Shaping an antibody Fv against signal peptidase I

The surface our binder covers is a patch of loops and neighboring strands on signal peptidase I from Candidatus Spechtbacteria, where exposed hydrophobic side chains lie among acidic ones. Every structure and binding effect here is inferred by computation, and none has been observed in an experiment.

The target sequence, possibly one domain of the protein, is: MAWKLSPIFKYTVRGNSMEPTFFEGDSVIVNRLAYLFKKPKKNDVIILKYPKNKKREIMKRIQRVTHKSYFLVGDNVIQSTDSRHFGLVQKESIIGKVTEN

The starting Fv is: VH: EVQLQESGPSLVKPSQTLSLTCSVTGDSVSNGMWSWIRKFPGNKLEYMGYIAPFGRVNYHPSLKSRISITRDTSKNQYYLQLNSVTTEDTATYYCASTLNFVWGAGTTVTVSS VL: DIVLTQSPATLSVTPGDSVSLSCRASQSVGRNFHWYQQKSHESPRLLIKYADILESGIPSRFSGSGSGTDFTLSINSVETEDFGMYFCQQMRKRLFTFGGGTKLEIK

The two are predicted to dock like this:
Amino acid sequence: MAWKLSPIFKYTVRGNSMEPTFFEGDSVIVNRLAYLFKKPKKNDVIILKYPKNKKREIMKRIQRVTHKSYFLVGDNVIQSTDSRHFGLVQKESIIGKVTEN
Amino acid sequence: EVQLQESGPSLVKPSQTLSLTCSVTGDSVSNGMWSWIRKFPGNKLEYMGYIAPFGRVNYHPSLKSRISITRDTSKNQYYLQLNSVTTEDTATYYCASTLNFVWGAGTTVTVSS
Amino acid sequence: DIVLTQSPATLSVTPGDSVSLSCRASQSVGRNFHWYQQKSHESPRLLIKYADILESGIPSRFSGSGSGTDFTLSINSVETEDFGMYFCQQMRKRLFTFGGGTKLEIK
């Protein structure tokens, strides 16, 4: 519980779905509050709950926005499980936006 | 459609700093990976480095002591600085969008007295 | 660093010939491997991405194959517009690297 109190947290990249942008072990800063007053938009990099296992967190890029749903793609198009496989996701699945701070 | 264009001097004297600008249209420099690549006389390509989202840069190890890649999101431009150049830095310099596989037209820089 | 070795260095052909260009990686790059063409006084143009995916707008006479360490670019029935330099690139590991190039020239 204490680990999730911060509006901004460090995320360690796992797997290779965001290569060459991020390699496994890379650290990024995530803003949980990025979308309180702004809508997610194309090209944002986000952390979200994996649709098929909500205990798992994954990193993807928003390729397309359709109303309040988001089509996500990993930058490593040949080794990413993303919206091409699990469809559109809702904003409620988004944990936060990867930012520069 | 993403487009990139290099600009800067065509002649630089040894020991000076080479400064180049890449102007980008069709995408934001804040969103992707933006590279500098050079082609030497003799057609050898060298990946110099890139700037990626969220404060990440990566440089060729042989250039790390004298290279800087930066960006200005308000102008949608990114930049190469290469310090202490020698004649061996004579090359055609390209900016490129790594994720879109798109290159600029290139600018030839000669390092000569 | 991953070294990419292209062979041959020069390939002399007559239009209409079919040819293959080779690129070998010093360690596995999986399929994170790309082919570019560069004609005189032009910037490089992507031909094949991820070893075998033809880029939009590239003629179907171009194709790619391979995985891991051994990669091939094939041109079926070379046309006069195909002469120039060909480079391979890997993006599996930082530092990203290019091969030394193959010059395709008219016999």
């Amino acid at each position: 519980m204490a680990w999730k109190l911060s509006p901004i947290f460090k995320y360690t990249v796992r797997g290779n779905s965001m290569e060459p942008t991020f390699f496994e072990g890379d650290s990024v800063i995530v803003n949980r509050l990025a979308y309180l007053f702004k809508k997610p938009k194309k090209n944002d990099v986000i952390i979200l709950k994996y649709p098929k296992n909500k205990k798992r967190e994954i990193m993807k890029r928003i390729q397309r926005v359709t109303h309040k749903s988001y089509f996500l793609v990993g930058d490593n198009v040949i080794q990413s499980t993303d919206s091409r496989h699990f469809g559109l996701v809702q904003k409620e699945s988004i944990i936060g936006k990867v930012t520069e701070n | 459609e993403v487009q990139l264009q290099e600009s800067g001097p065509s002649l630089v004297k040894p020991s000076q700093t080479l400064s180049l600008t890449c102007s980008v249209t069709g995408d934001s420099v804040s969103n992707g990976m933006w590279s500098w690549i050079r082609k030497f006389p003799g057609n050898k390509l060298e990946y110099m480095g890139y700037i990626a989202p969220f404060g990440r840069v990566n440089y060729h190890p042989s250039l790390k002591s004298r290279i800087s890649i930066t960006r200005d999101t308000s102008k949608n431009q990114y930049y190469l600085q290469l310090n202490s150049v020698t004649t061996e830095d004579t090359a055609t310099y390209y900016c490129a969008s790594t994720l879109n596989f798109v290159w600029g037209a290139g600018t030839t820089v000669t390092v000569s007295s | 660093d991953i070294v990419l070795t292209q062979s041959p260095a020069t390939l002399s052909v007559t239009p209409g010939d079919s040819v293959s260009l080779s690129c070998r990686a010093s360690q596995s790059v999986g399929r994170n491997f790309h082919w570019y063409q560069q004609k005189s006084h032009e910037s490089p143009r992507l031909l094949i991405k991820y070893a075998d995916i033809l880029e939009s707008g590239i003629p179907s006479r171009f194709s790619g194959s391979g995985s891991g360490t051994d990669f091939t670019l094939s041109i079926n029935s070379v046309e006069t517009e195909d002469f120039g330099m060909y480079f391979c690139q890997q993006m599996r590991k930082r530092l990203f690297t290019f091969g030394g190039g193959t010059k395709l020239e008219i016999k």

Binder residues carry HC for heavy chain or LC for light chain, and unprefixed residues are the target's. Numbering runs sequentially along each chain, without an antibody scheme.

At the outset, the target's E19 to F23 loop lies among side chains from both binder chains, with D26 nearby. The heavy chain also reaches N43 and V98 to E100, while the light chain covers V77 and I78. Each round modifies the best design so far and is judged against it.

1. We begin in CDR-L3 with LC K93->Y, replacing a lysine that only grazes F23. The predicted annotation for this substitution is affinity-neutral. The tyrosine grazes F23 too, so offering one aromatic ring to another seems to achieve little from this position. We keep the starting design.

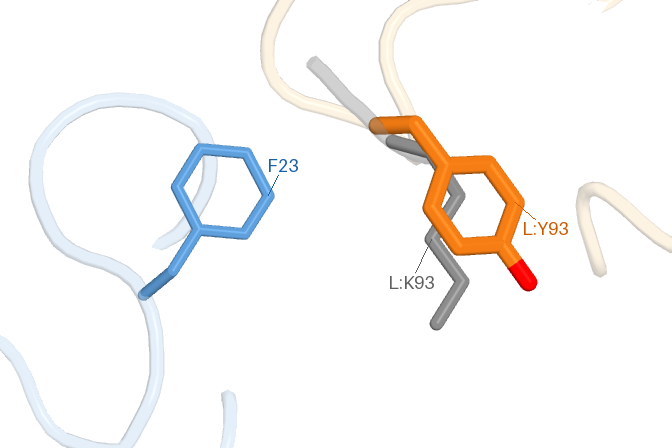
LC K93->Y beside target F23, with the old side chain gray, the new one orange and target residues blue. Only one of the repeated predictions is pictured each time, with dashes for its possible hydrogen bonds; some don't hold up in repeat predictions, and the text doesn't count them.

2. Next comes LC N32->S + LC F96->V. The asparagine, in CDR-L1, brushes E19, N76 and I78, and the phenylalanine, in CDR-L3, rests against P20. With this pair, the modelled complex seems more loosely bound. Neither new residue holds a steady contact, and HC N31 loses N43. Valine may be too short to cover P20, but this round alone cannot separate the substitutions. Both are set aside.

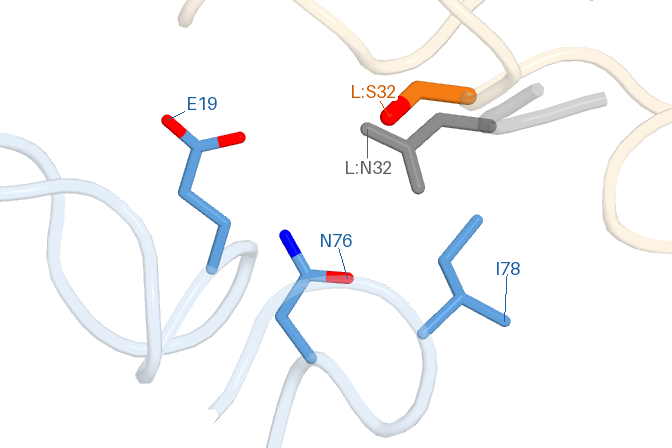
LC N32->S with target E19, N76 and I78.

3. In LC Y50->S + LC F96->H, we change the CDR-L2 tyrosine lying against V77 and I78, along with the ring on P20. Applied to this binder, the pair yields a far looser predicted binder. No reliable pose emerges, so we cannot read new contacts. Making two hydrophobic contact points more polar at once is a plausible cause, and we keep neither change.

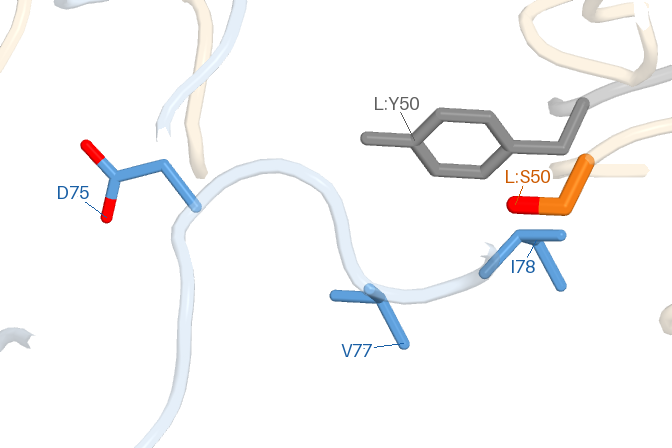
LC Y50->S with target D75, V77 and I78.

4. Now LC Y50->R changes that same tyrosine over V77 and I78, this time alone. In terms of predicted binding, it makes the design inferior to the best so far. Again the placement is uncertain. Arginine is long, but flexible and charged, and is probably a poor substitute for a broad ring against two aliphatic side chains. The tyrosine stays.

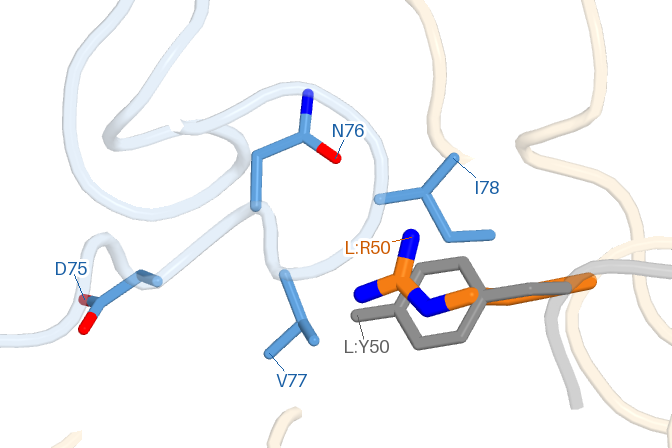
LC Y50->R with target D75, N76, V77 and I78.

5. We move to CDR-H2 with HC Y50->F + HC R56->Y. This tyrosine just reaches P20, while the arginine lies against F22 and D26, forms a salt bridge with D26 and hydrogen-bonds to the S27 backbone. The computed annotation is strongly affinity-reducing, and there is no dependable pose. Removing a positive charge near acidic residues could be responsible, though the missing hydroxyl at HC 50 may also matter. We discard the pair.

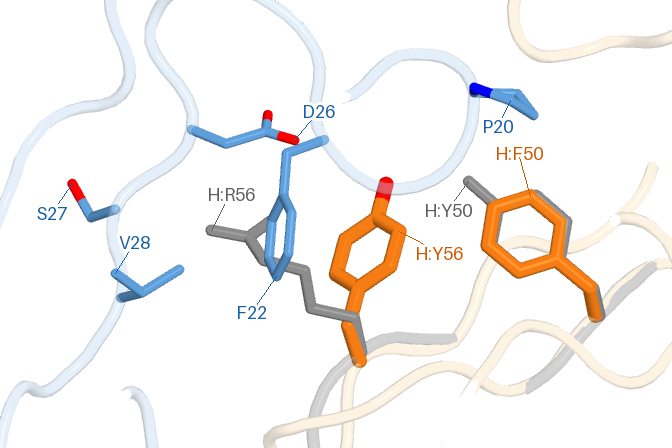
HC R56->Y + HC Y50->F, laid onto the earlier design's pose, with target P20, F22, D26, S27 and V28.

6. The substitutions HC L99->S + LC F96->Y alter two side chains that press on P20, one from each chain's third CDR. With them, the complex is predicted to be much more loosely bound. The model cannot place the binder with confidence. A proline ring favors nonpolar neighbors, so shrinking one and adding hydroxyls to both may spoil its surroundings. Neither is retained.

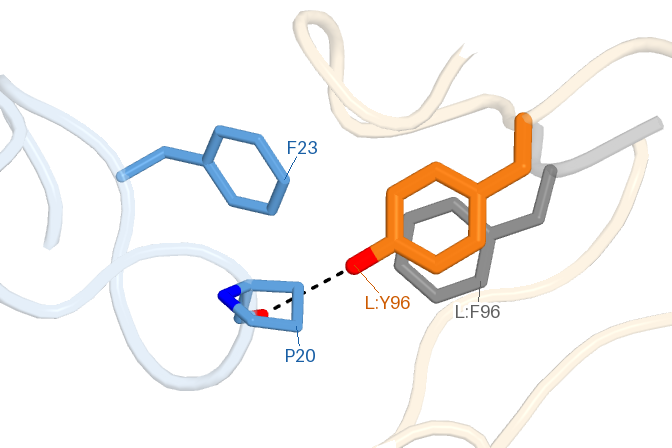
LC F96->Y with target P20 and F23.

7. With HC G55->I, we add a branched side chain to a CDR-H2 position that has no lasting target contact. This yields a binder predicted to be equivalent to the best design so far. The isoleucine finds no steady partner either, and neighboring HC P53 loses its contact with T21. Bulk that does not meet the target seems to add nothing, and the starting design stands.

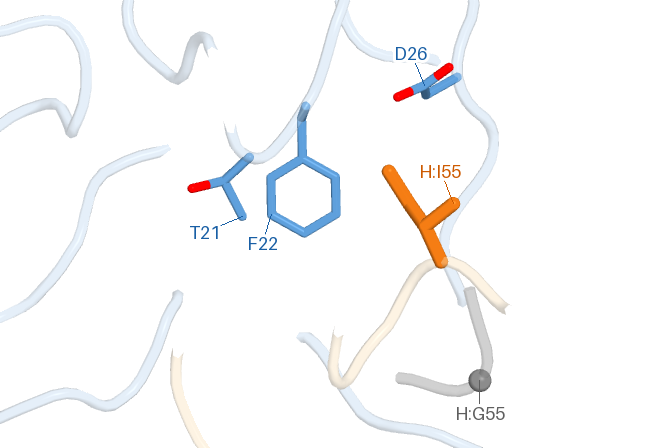
HC G55->I, with the old binder laid onto the new pose, near target T21, F22 and D26.

8. We return to LC N32->S, now by itself, replacing the asparagine that brushes E19, N76 and I78. In terms of binding the target, it presumably makes the design superior to the best so far, as computed. The serine only skims E19, so new contacts do not explain the gain; a smaller residue may simply fit more easily. We carry it forward, and can now infer that LC F96->V was the likely liability in round 2.

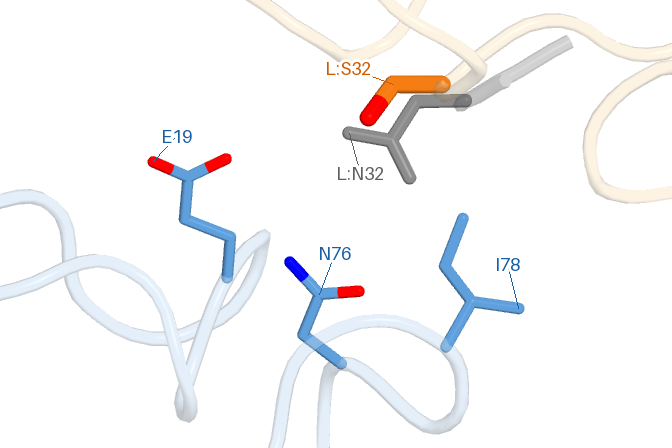
LC N32->S with target E19, N76 and I78.

9. Nearby in CDR-L1, LC G30->S replaces a glycine with no consistent target contact. Its predicted annotation is affinity-neutral. The serine makes a glancing contact with Q79, probably too marginal to matter, and we keep the glycine.

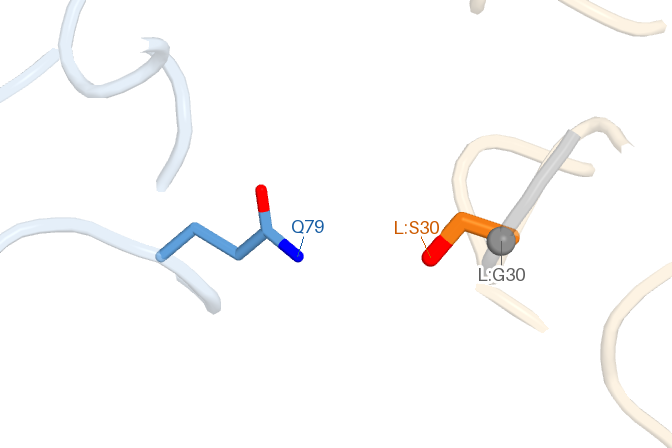
LC G30->S with target Q79.

10. In CDR-L3, LC R94->L replaces an arginine that lies against F23 and forms a salt bridge with D26. With this substitution, the modelled complex seems far more loosely bound. Leucine still meets F23 but cannot pair with D26. Elsewhere, HC M33 loses T21 and LC M91 loses P20, suggesting that the arginine helps seat the whole loop. We leave it in place.

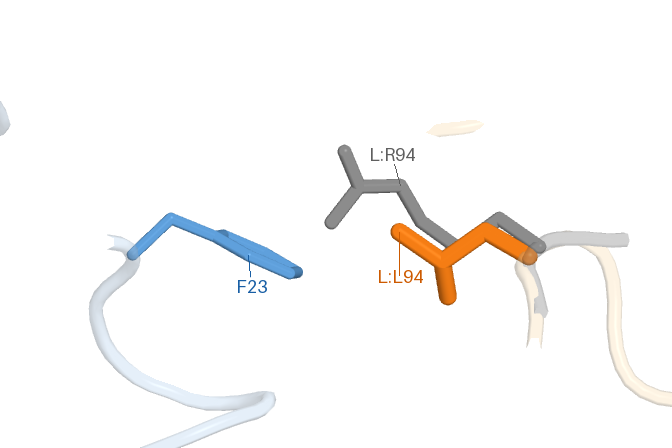
LC R94->L, with the old binder laid onto the new pose, beside target F23.

11. Then LC R94->I tries a different shape in place of the same arginine on F23 and D26. Applied to this binder, it yields a much looser binder in the prediction. Isoleucine also keeps F23 and gives up the salt bridge. Two hydrophobic replacements now agree, which points to the charged group as the important feature. The arginine remains.

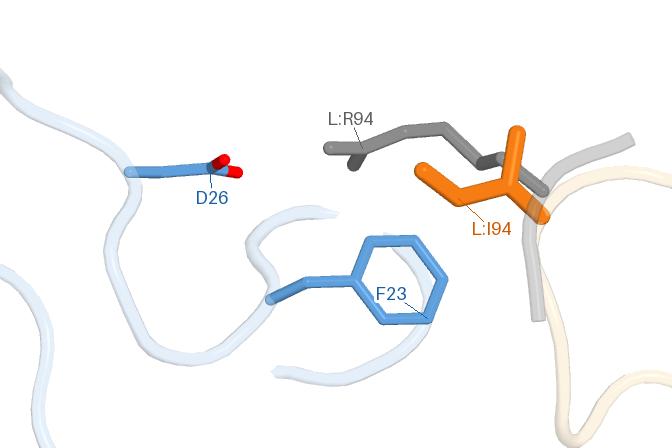
LC R94->I with target F23 and D26.

12. Back in CDR-H2, HC A52->N + HC P53->L changes two residues with no steady target contact in the current model. For predicted binding, the pair makes the design superior to the best so far. The asparagine hydrogen-bonds to N101, and the leucine lightly touches T21, F22, V45 and R61. Meanwhile, HC R56 trades its salt bridge with D26 for one with E100. The loop may be settling toward the target's C-terminal end, though we cannot credit either substitution alone. Both go forward.

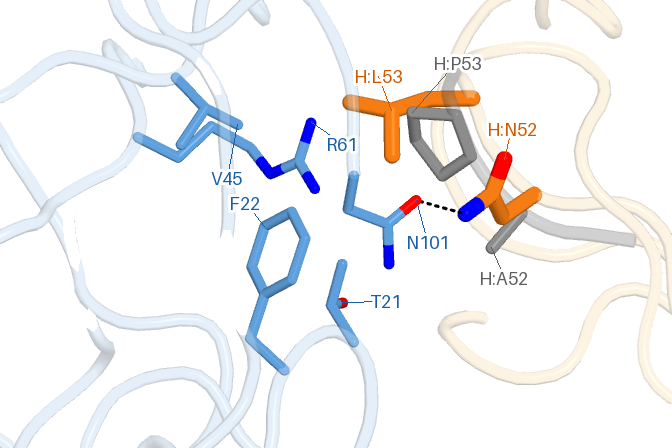
HC P53->L + HC A52->N with target T21, F22, V45, R61 and N101.

13. Next, HC N52->K + LC Y50->L replaces the asparagine bonded to N101 and the tyrosine over V77 and I78. The computed annotation is strongly affinity-reducing. The lysine bonds to the T21 backbone instead, and the leucine holds only I78. HC F54 also loses F22, HC R56 its bridge to E100, and LC R31 its contact with I78. Both edges of the interface appear disturbed, and either substitution could be responsible. We take neither.

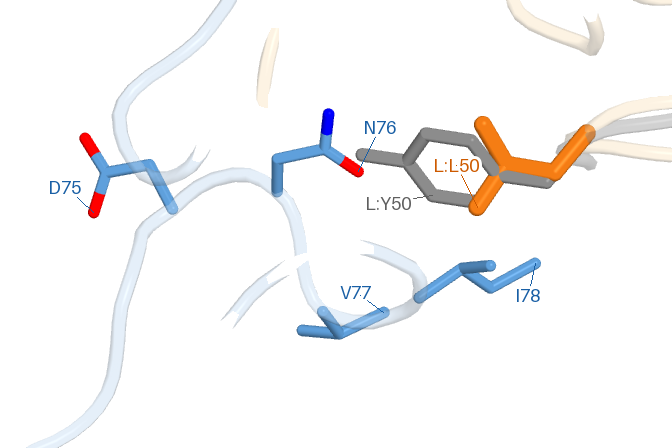
LC Y50->L with target D75, N76, V77 and I78.

14. In LC R31->L + LC F96->I, the CDR-L1 arginine starts against I78, and the phenylalanine against P20 and F23. With this pair, the modelled complex seems just as tightly bound. The leucine only brushes I78, and the isoleucine has no stable contact, so the contacts do not explain the tie. The ring at LC 96 is apparently dispensable in this combination, a caution against reading too much into earlier rounds. We keep the existing residues.

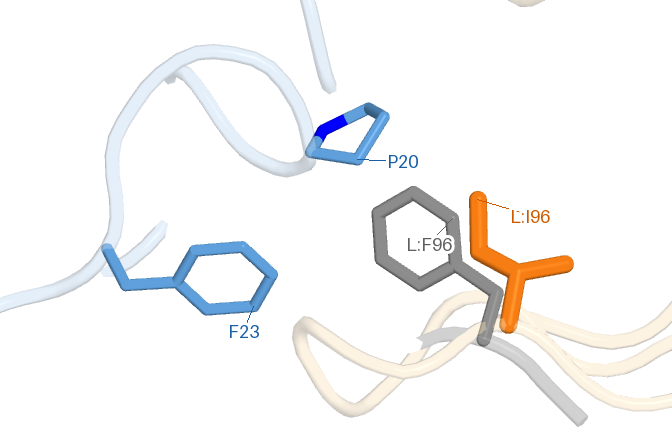
LC F96->I with target P20 and F23.

15. Now consider HC N31->T + HC R56->K. The asparagine, in CDR-H1, sits against N43, while the arginine has its salt bridge to E100 and a hydrogen bond to the N101 backbone. Together, the substitutions yield a binder predicted to be tighter. The threonine keeps N43 and adds a hydrogen bond from its backbone to R61. The lysine lies against E100, still positive but without the arginine's bonds. The new link to R61 may help, although neither change is tested alone. We adopt both.

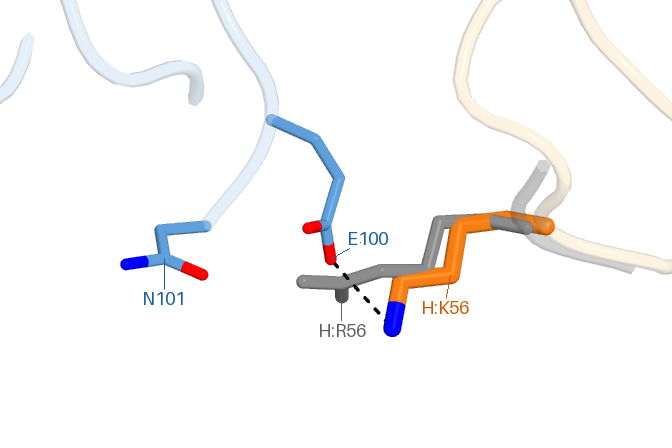
HC R56->K with target E100 and N101.

16. In CDR-L3, LC M91->Q replaces a methionine that now only skims P20 and F23. In terms of expected binding, this puts the design on par with the best so far. Glutamine sits more fully against P20, but that contact may be offset by the cost of burying a polar amide. The methionine stays.

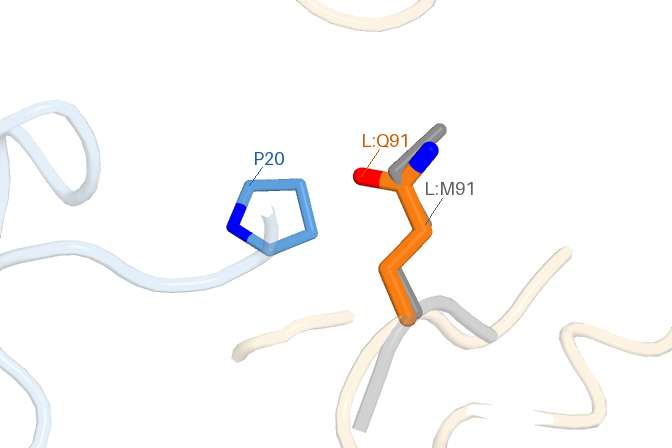
LC M91->Q with target P20.

17. In CDR-H3, HC T98->V replaces a threonine at the fringe of P20. The predicted annotation is affinity-neutral. Valine has nearly the same shape and makes the same faint contact, so swapping hydroxyl for methyl seems to matter little here. We keep the threonine.

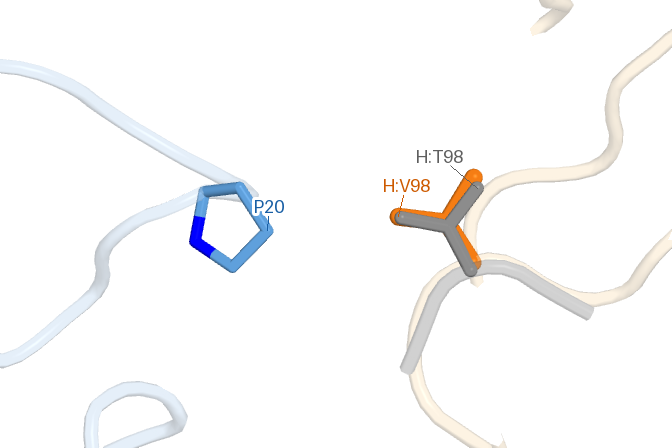
HC T98->V with target P20.

The best design overall is the one from round 15, carrying LC N32->S + HC A52->N + HC P53->L + HC N31->T + HC R56->K. It is predicted to bind far better than the start, and its interface is modelled with confidence.

Its sequence is: VH: EVQLQESGPSLVKPSQTLSLTCSVTGDSVSTGMWSWIRKFPGNKLEYMGYINLFGKVNYHPSLKSRISITRDTSKNQYYLQLNSVTTEDTATYYCASTLNFVWGAGTTVTVSS VL: DIVLTQSPATLSVTPGDSVSLSCRASQSVGRSFHWYQQKSHESPRLLIKYADILESGIPSRFSGSGSGTDFTLSINSVETEDFGMYFCQQMRKRLFTFGGGTKLEIK

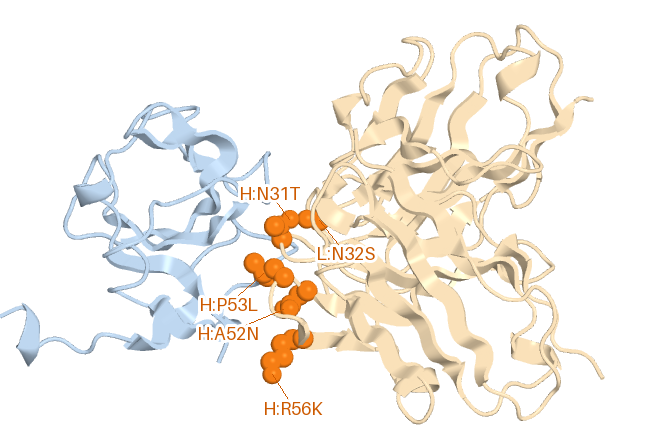
The whole final complex, with the target pale blue, the binder pale orange and side chains that differ from the start as orange spheres.

So what does this target want? The predictions favor a largely nonpolar cradle for P20, supplied by HC M33, HC L99 and LC F96, with positive charges reaching the acids nearby. The clearest case is LC R94, which pairs with D26, lies against F23 and bonds to the T21 backbone. LC R92 pairs with E19, though it was never varied.

On the light-chain side, the models favor tyrosine at LC 50 over V77 and I78, and a small serine at LC 32. On the heavy-chain side, the unvaried ring of HC F54 covers F22 and V98 to E100. Around it, asparagine at HC 52 with leucine at HC 53, and threonine at HC 31 with lysine at HC 56, are supported only as pairs.

The predictions argue against exchanging the charge at LC 94 for hydrophobic bulk, giving up the ring at LC 50, or making several of P20's neighbors polar at once. They offer little reward for the changes tried at LC 30, LC 91, LC 93, HC 55 and HC 98, where the original residues meet the target lightly or not at all.